# Side-chain swaps in a nanobody designed against a Bacteroidota acyl-CoA thioesterase

The target is an acyl-CoA thioesterase from Bacteroidota, or possibly one domain of it.

Target sequence: MVPSYANFGDKVHGGVILSIMDKVAYATAVKHCEGYVVTVGVDGVEFHEPVEIGNLLTLKSRVNYVGKTSMIIGIRAESTDIKTGKITHTNTAYFTMTMKPSESPTEVPGLILRNEEDIRRFAEGKYMKQLGSEKRKMLKGSMEDKSQEELRQMIAGERMQLG

Starting nanobody: EVQLLESGGGLVQPGGSLRLSCAASGRTVNIIWMAWFRQAPGKERELVSEIFSSGSTNYADSVKGRFTISRDNSKNTLYLQMNSLKPEDTAVYYCNALYDTSDGIVLYWGQGTLVTVSS

Predicted structure:
């Protein structure tokens, strides 16, 4: 018996999983702020296990942090084997969503933090935002001040060739 | 307990048309996103078209102007009208939905329906 086309890979590609997580992040953000949002960054993506075709994929999303116009959405993906009921954590990702300007100049609504885990997630989100901003500033300043001679020296001995 | 049941696939000549259907069980108010994906032999699964609960739609560049996604909330059914079909459209077409439940947003994946575009 020849494998049917329904078996074109028994695993779901990670890129597909990320695209689905982005839809969830978008929906979660819109529900919170009721405005137009866009994804501006994704962090913390680590695929622990592949997702098998035929398994149930559940995405547990939460608005972890809010700034003035931005939100960090944490999404945990779990795969459930229908036959055994086994649940596997496949990955977690953090989506930075920004509310686009509209006719009403509205800021993202604040969060109500109800327990220690909410507080921890908010603090982590604030830290992630600060780290991201600082990383961009350091790279920009470090590279813009460098001459071509300095840049070439920085990469000397690395696995490359200058053409 | 959501089930997605695709239908409408088949063999069609180039230039022809097909209408795919995906019947979704359960309440449509809990469905935040539905889409058609396809997977051709030897290729990765790709997004063909999507529709959000807001009514917003998007299409892959390869199908824009030829395919139309729509949703009939009274029948809990997603449609894909495929016109001007090309051999490159040959693939298994899958219906997907994201349900907003109390335990999280759950992705449901249909079993697929085969579309073959050939002389």
């Amino acid at each position: 018996m020849v494998p049917s086309y329904a078996n074109f890979g028994d695993k779901v590609h990670g890129g597909v999983i990320l695209s689905i997580m982005d839809k969830v992040a978008y929906a979660t953000a819109v529900k919170h702020c009721e405005g137009y949002v866009v994804t501006v960054g994704v962090d913390g993506v680590e695929f622990h296990e592949p997702v098998e075709i035929g398994n149930l994929l559940t995405l547990k999303s939460r608005v972890n942090y809010v700034g003035k116009t931005s939100m960090i959405i944490g999404i945990r993906a779990e795969s459930t084997d229908i036959k055994t009921g086994k649940i596997t954590h496949t990955n977690t990702a953090y989506f930075t969503m920004t509310m686009k300007p509209s006719e009403s100049p509205t800021e993202v609504p604040g969060l109500i933090l109800r327990n220690e885990e909410d507080i921890r997630r908010f603090a982590e989100g604030k830290y992630m935002k600060q780290l991201g901003s600082e990383k961009r500033k350091m790279l920009k300043g470090s590279m813009e001040d460098k001459s071509q001679e300095e840049l070439r020296q920085m990469i000397a001995g690395e696995r490359m060739q200058l053409g | 307990e959501v089930q997605l049941l695709e239908s409408g696939g088949g063999l069609v000549q180039p230039g022809g048309s097909l209408r795919l259907s995906c019947a979704a069980s359960g309440r449509t108010v809990n469905i935040i996103w539905m889409a058609w994906f396809r997977q051709a032999p030897g290729k990765e699964r790709e997004l063909v078209s999507e529709i959000f609960s807001s009514g917003s739609t998007n299409y892959a560049d390869s199908v824009k102007g030829r395919f139309t996604i729509s949703r009939d909330n009274s029948k809990n059914t997603l449609y894909l009208q495929m016109n001007s079909l090309k051999p490159e459209d040959t693939a298994v077409y899958y219906c997907n939905a994201l349900y907003d439940t109390s335990d999280g947003i759950v992705l449901y994946w249909g079993q697929g329906t085969l579309v073959t575009v050939s002389s």

The site combines a helix, bearing Ile20, Lys23, Val24, Tyr26 and Lys31, with a strand running from Leu56 to Ser61. The nanobody's CDR3 pairs with that strand through backbone hydrogen bonds, while side chains from all three CDRs meet the helix. Numbering is sequential along each chain and follows no antibody scheme. All structures here are modeled, so every effect on binding is a prediction rather than a measurement.

## 1. Phe52 to Tyr and Leu107 to Glu

In the starting nanobody, Phe52 of CDR2 rests on target Tyr26. Leu107 of CDR3 touches target Ile20 and Leu57 and shares a backbone hydrogen bond with the latter. With both swapped, the design is predicted to bind far worse, and the start remains the running best. The model finds no reliable placement for the binder. A charge beside hydrophobic residues may be costly, though this design alone cannot separate the swaps.

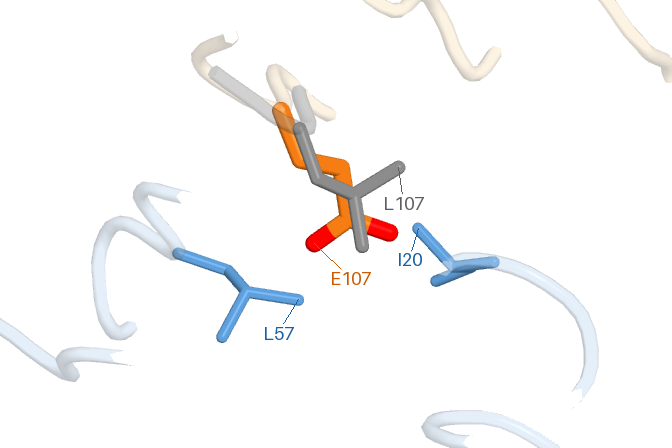
Leu107 to Glu beside target Ile20 and Leu57, with the old side chain gray, the new one orange and target residues blue. The close-ups each come from a single predicted structure, whose polar contacts are dashed; the text goes by what most predictions agree on, which may be fewer bonds.

## 2. Phe52 to Tyr

This swap alone adds a hydroxyl to the ring lying against target Tyr26. Predicted binding is about the same, and the swap is not kept. Tyr52 touches both Lys23 and Tyr26 on the target. Its tolerance points to Glu107 as the likely problem in design 1.

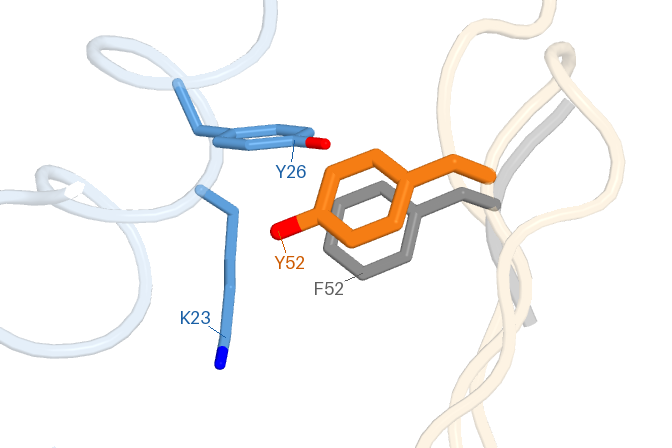
Phe52 to Tyr with target Lys23 and Tyr26.

## 3. Glu50 to Leu and Val106 to Ile

Glu50 in CDR2 forms a salt bridge with target Lys23, and Val106 in CDR3 lies against target Leu56 and Thr58. By the model, this design is far less likely to bind, and both swaps are dropped. No dependable complex emerges. Removing the lysine's charge partner is a plausible cause, but crowding by the larger Ile106 cannot be excluded.

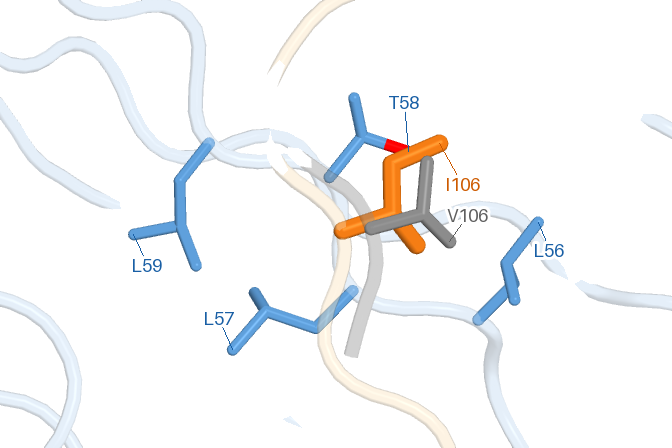
Val106 to Ile, laid onto the earlier pose, with target Leu56, Leu57, Thr58 and Leu59.

## 4. Phe52 to Leu and Leu107 to Asn

The binder's ring next to target Tyr26 becomes aliphatic, and its leucine against target Ile20 and Leu57 becomes a neutral amide. The result is expected to be a far weaker binder, so the start stays in place. The model settles on no convincing pose, leaving no contacts to show whether one swap or their combination is responsible.

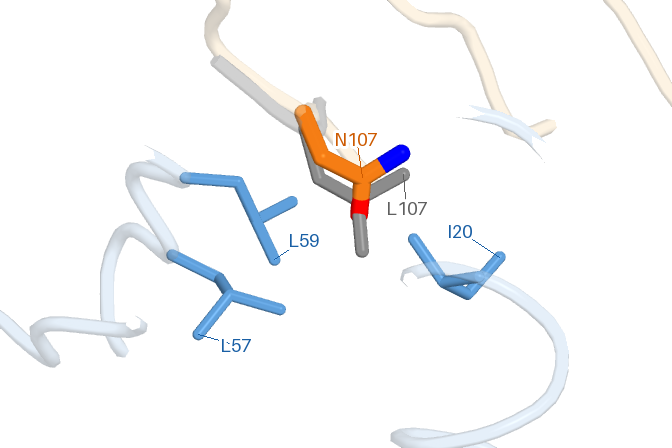
Leu107 to Asn, laid onto the earlier pose, with target Ile20, Leu57 and Leu59.

## 5. Ile105 to Val

Ile105 in CDR3 contacts target Val24 and makes a backbone hydrogen bond with target Leu59. The design is predicted to bind about as well as the running best and does not replace it. Valine preserves both interactions, suggesting that isoleucine's extra carbon contributes little.

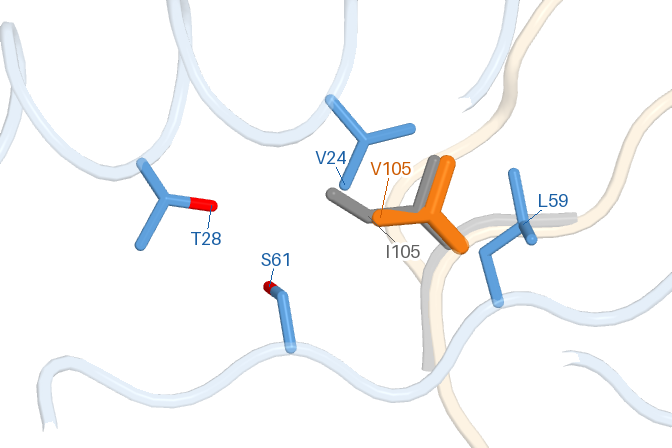
Ile105 to Val with target Val24, Thr28, Leu59 and Ser61.

## 6. Asp103 to Ala and Leu107 to Asn

In CDR3, Asp103 only grazes target Thr58 and Lys60, whereas Leu107 sits against target Ile20 and Leu57. This design is predicted to bind better and becomes the running best, carrying both swaps forward.

Ala103 remains peripheral, and Asn107 retains leucine's contacts, including the backbone hydrogen bond. Binder Trp33 loses touch with target Ile20. These contacts do not explain the gain, and neither swap can be credited alone. The contrast with design 4 suggests that the outcome with Asn107 depends on what accompanies it.

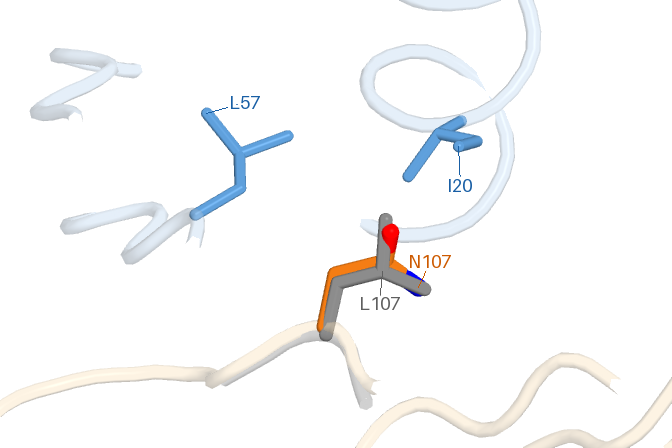
Leu107 to Asn with target Ile20 and Leu57.

## 7. Phe52 to Gly

This swap removes the CDR2 side chain that leans on target Tyr26. The design is expected to be a weaker binder and is set aside. Gly52 makes no lasting contact, and the binder shifts, bringing its Tyr94 against target Asn7. Lost packing and a more flexible backbone may both contribute.

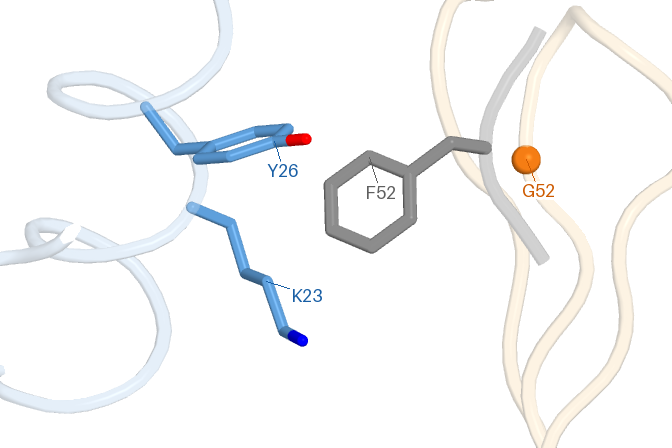
Phe52 to Gly with target Lys23 and Tyr26.

## 8. Phe52 to Val

A short, branched hydrophobic side chain now replaces the ring against target Tyr26. The model rates this design less likely to bind, so phenylalanine stays. Like glycine, valine has no persistent contact with the target, probably because it is too short to reach the helix.

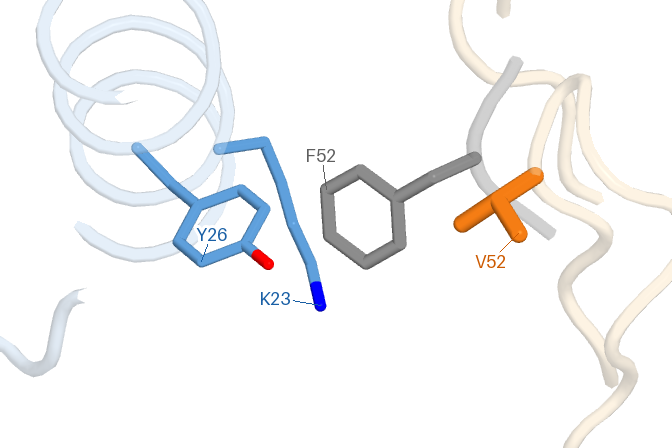
Phe52 to Val with target Lys23 and Tyr26.

## 9. Asn96 to Ile

Asn96, at the base of CDR3, makes only glancing contact with target Ile20. With isoleucine there, the design is predicted to bind worse and is discarded. Ile96 does pack against Ile20, but binder Asn107 loses both its packing and its backbone hydrogen bond with target Leu57. The added hydrophobic contact seems to come at the expense of more valuable strand pairing.

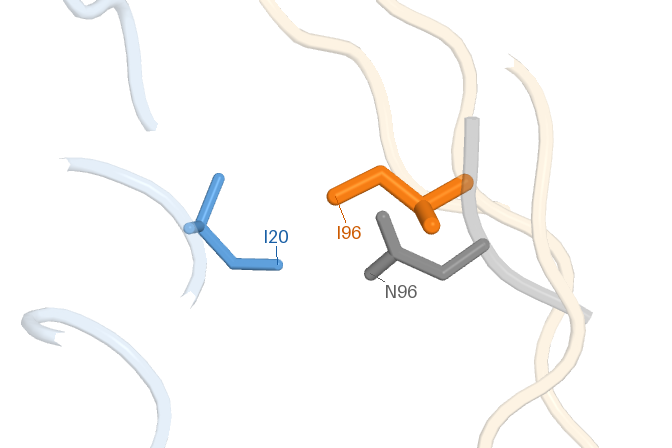
Asn96 to Ile with target Ile20.

## 10. Ile105 to Phe

An aromatic ring replaces the CDR3 isoleucine that touches target Val24 and pairs with the backbone of target Leu59. This design is expected to be a stronger binder and takes over as the running best.

Phe105 keeps both interactions and also reaches target Ala27. Elsewhere, binder Trp33 regains target Ile20, while binder Phe52 loses target Tyr26. Alanine's small side chain probably leaves room on the helix that the ring can fill and that isoleucine and valine cannot.

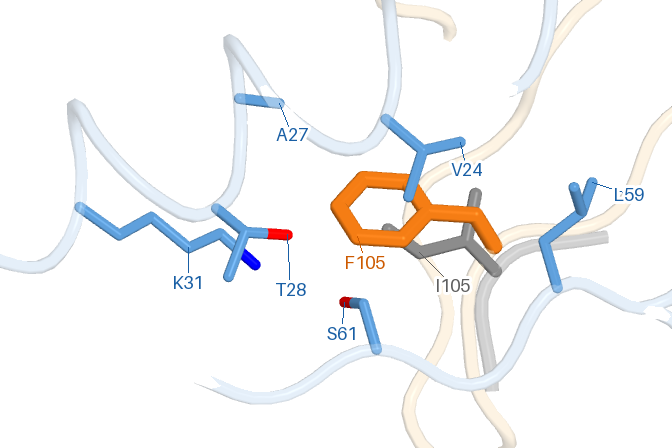
Ile105 to Phe with target Val24, Ala27, Thr28, Lys31, Leu59 and Ser61.

## 11. Phe105 to Leu and Tyr108 to Arg

Phe105 covers target Val24 and Ala27 and pairs with target Leu59, while Tyr108, also in CDR3, rests on target Leu56. Predicted binding is far worse, and neither swap is kept.

The binder shifts so that Leu105 touches target Ala27 and Thr28 and pairs with Ser61 instead of Leu59. Arg108 packs against target Thr58 and hydrogen bonds to it, and binder Val106 leaves target Leu56. CDR3 appears to have slipped along the strand into a less favorable register, which either swap could have caused.

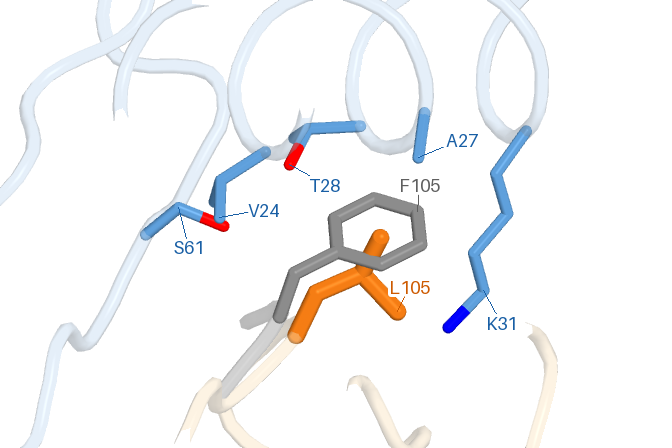
Phe105 to Leu, with the old binder laid onto the new pose, near target Val24, Ala27, Thr28, Lys31 and Ser61.

## 12. Phe52 to Leu

In the running best, binder Phe52 touches target Lys23. The leucine design is about as likely to bind, by the model, and is not carried forward. Leu52 holds no stable contact, so contacts alone do not explain why it is tolerated when glycine and valine are not. The ring may matter less in this background, where it has already left target Tyr26.

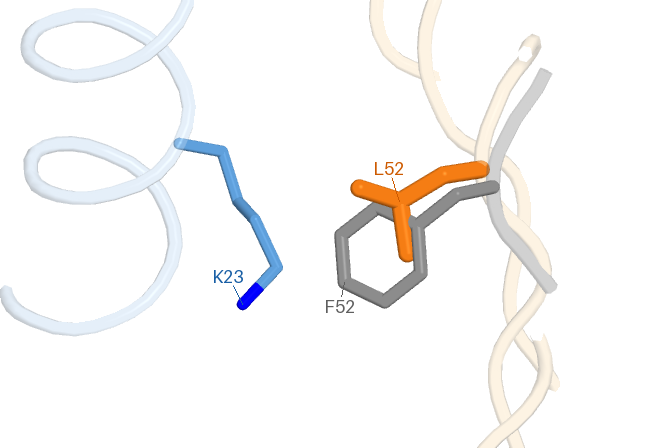
Phe52 to Leu with target Lys23.

## 13. Gly104 to Arg and Asn107 to Val

Gly104 in CDR3 just brushes target Leu59, and Asn107 contacts target Ile20 and Leu57. The pair of swaps is expected to give a weaker binder, leaving the running best unchanged. Val107 preserves the packing and backbone hydrogen bond of asparagine. Arg104 meets target Thr58 but brings its positive charge close to target Lys60. Repulsion is a likely explanation, although the swaps are not tested separately.

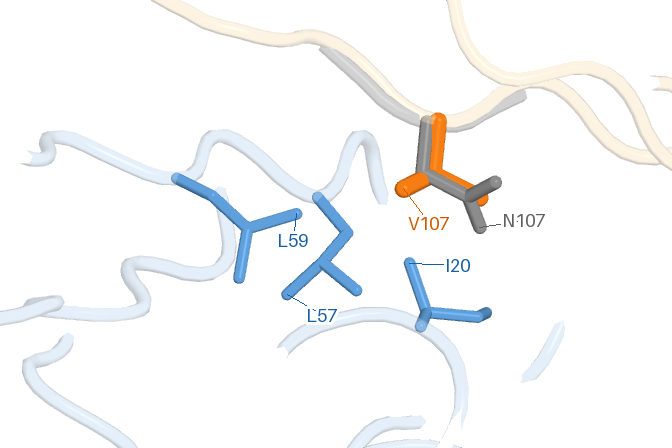
Asn107 to Val with target Ile20, Leu57 and Leu59.

## 14. Trp33 to Asp

Trp33 in CDR1 lies across target Ile20 and Lys23. By the model, the aspartate design is far less likely to bind, and it is dropped. The binder adopts a different pose, with Asp33 forming a salt bridge to target Lys100. The broad indole ring probably helps seat the binder on the helix in a way that a small, charged group cannot.

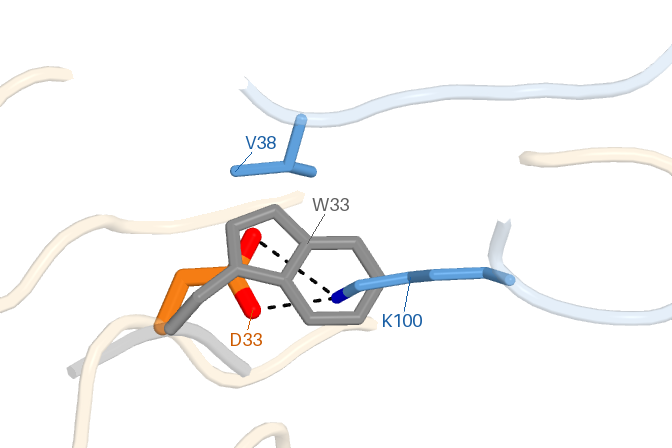
Trp33 to Asp, with the old binder laid onto the new pose, near target Val38 and Lys100.

## 15. Asp100 to Ser

The binder's Asp100, in CDR3, forms a salt bridge with target Lys31. This design is predicted to bind worse, so aspartate is retained. Ser100 finds no regular partner on the target, suggesting that the position needs a negative charge and that a hydroxyl is not enough.

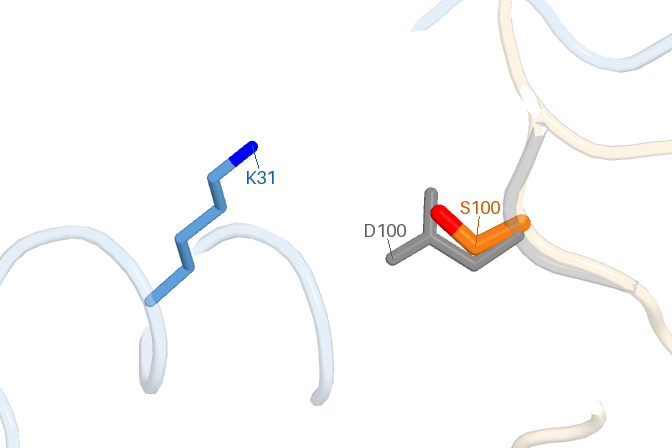
Asp100 to Ser with target Lys31.

## 16. Gly104 to Ile

A bulky, uncharged residue replaces the CDR3 glycine that skims target Leu59. Expected binding is essentially unchanged, and glycine stays. Ile104 lies against target Thr58 and Lys60, and binder Phe105 gains packing with target Leu59, without evident benefit. Bulk seems tolerable here, which fits the idea that charge is the difficulty in design 13.

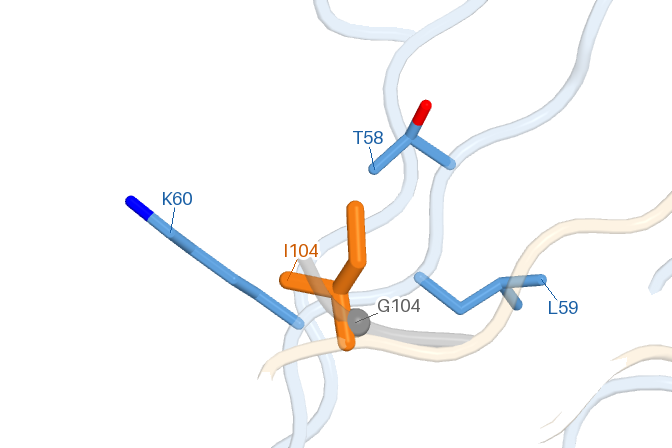
Gly104 to Ile with target Thr58, Leu59 and Lys60.

## 17. Glu50 to Asp

This swap shortens by one methylene the CDR2 side chain that forms a salt bridge with target Lys23. The design is predicted to bind better and becomes the running best. Asp50 keeps the bridge, binder Phe52 returns to target Tyr26, and framework Arg45 loses contact with target Ile53. The shorter acid may let CDR2 sit closer to the helix while giving up less flexibility on binding.

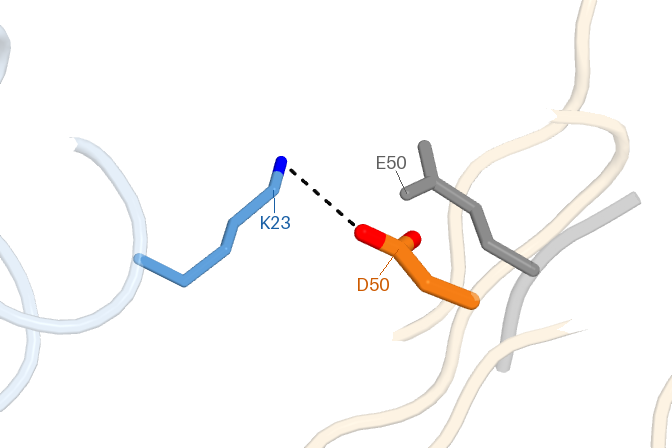
Glu50 to Asp with target Lys23.

## The final design

Design 17 is the best overall. It carries Glu50 to Asp, Asp103 to Ala, Ile105 to Phe and Leu107 to Asn. It is expected to be a far stronger binder than the start, and its interface is modeled with confidence.

Final sequence: EVQLLESGGGLVQPGGSLRLSCAASGRTVNIIWMAWFRQAPGKERELVSDIFSSGSTNYADSVKGRFTISRDNSKNTLYLQMNSLKPEDTAVYYCNALYDTSAGFVNYWGQGTLVTVSS

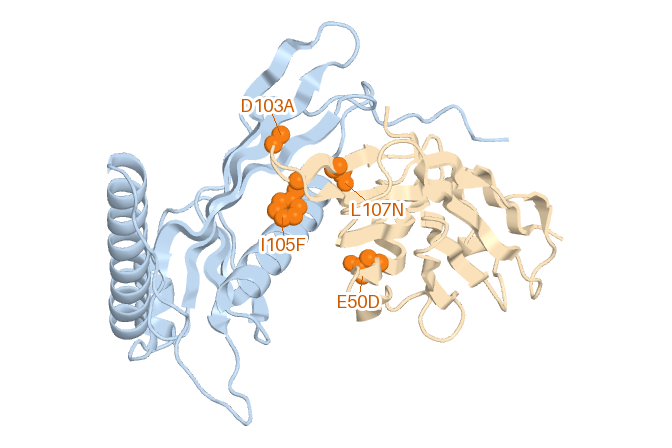
The final complex, with the target pale blue, the binder pale orange and side chains that differ from the start as orange spheres.

## What this target wants from a binder

The predictions favor a CDR3 paired with the target strand in one register, with binder position 105 bonded to Leu59 and position 107 to Leu57, while binder Val106 and Tyr108 cover target Leu56. Phenylalanine does best of the residues tried at 105, reaching both Val24 and Ala27 on the target helix. Position 107 can hold uncharged leucine or asparagine, the latter faring well alongside Ala103.

Along the helix, the predictions favor acidic partners for both target lysines: aspartate at binder position 50 for Lys23 and at 100 for Lys31. They also favor tryptophan at 33 and a large side chain at 52, where phenylalanine is retained and tyrosine and leucine are each tolerated as single swaps. Binder Leu98 covers target Ile20 and Val24, though no swap tests it.

The modeled results argue against a negative charge at binder positions 33 or 107, small residues at 52, loss of the acid at 100 and, less certainly, loss of the acid at 50 or a positive charge at 104. Extra contacts are not expected to help when they disturb the strand pairing.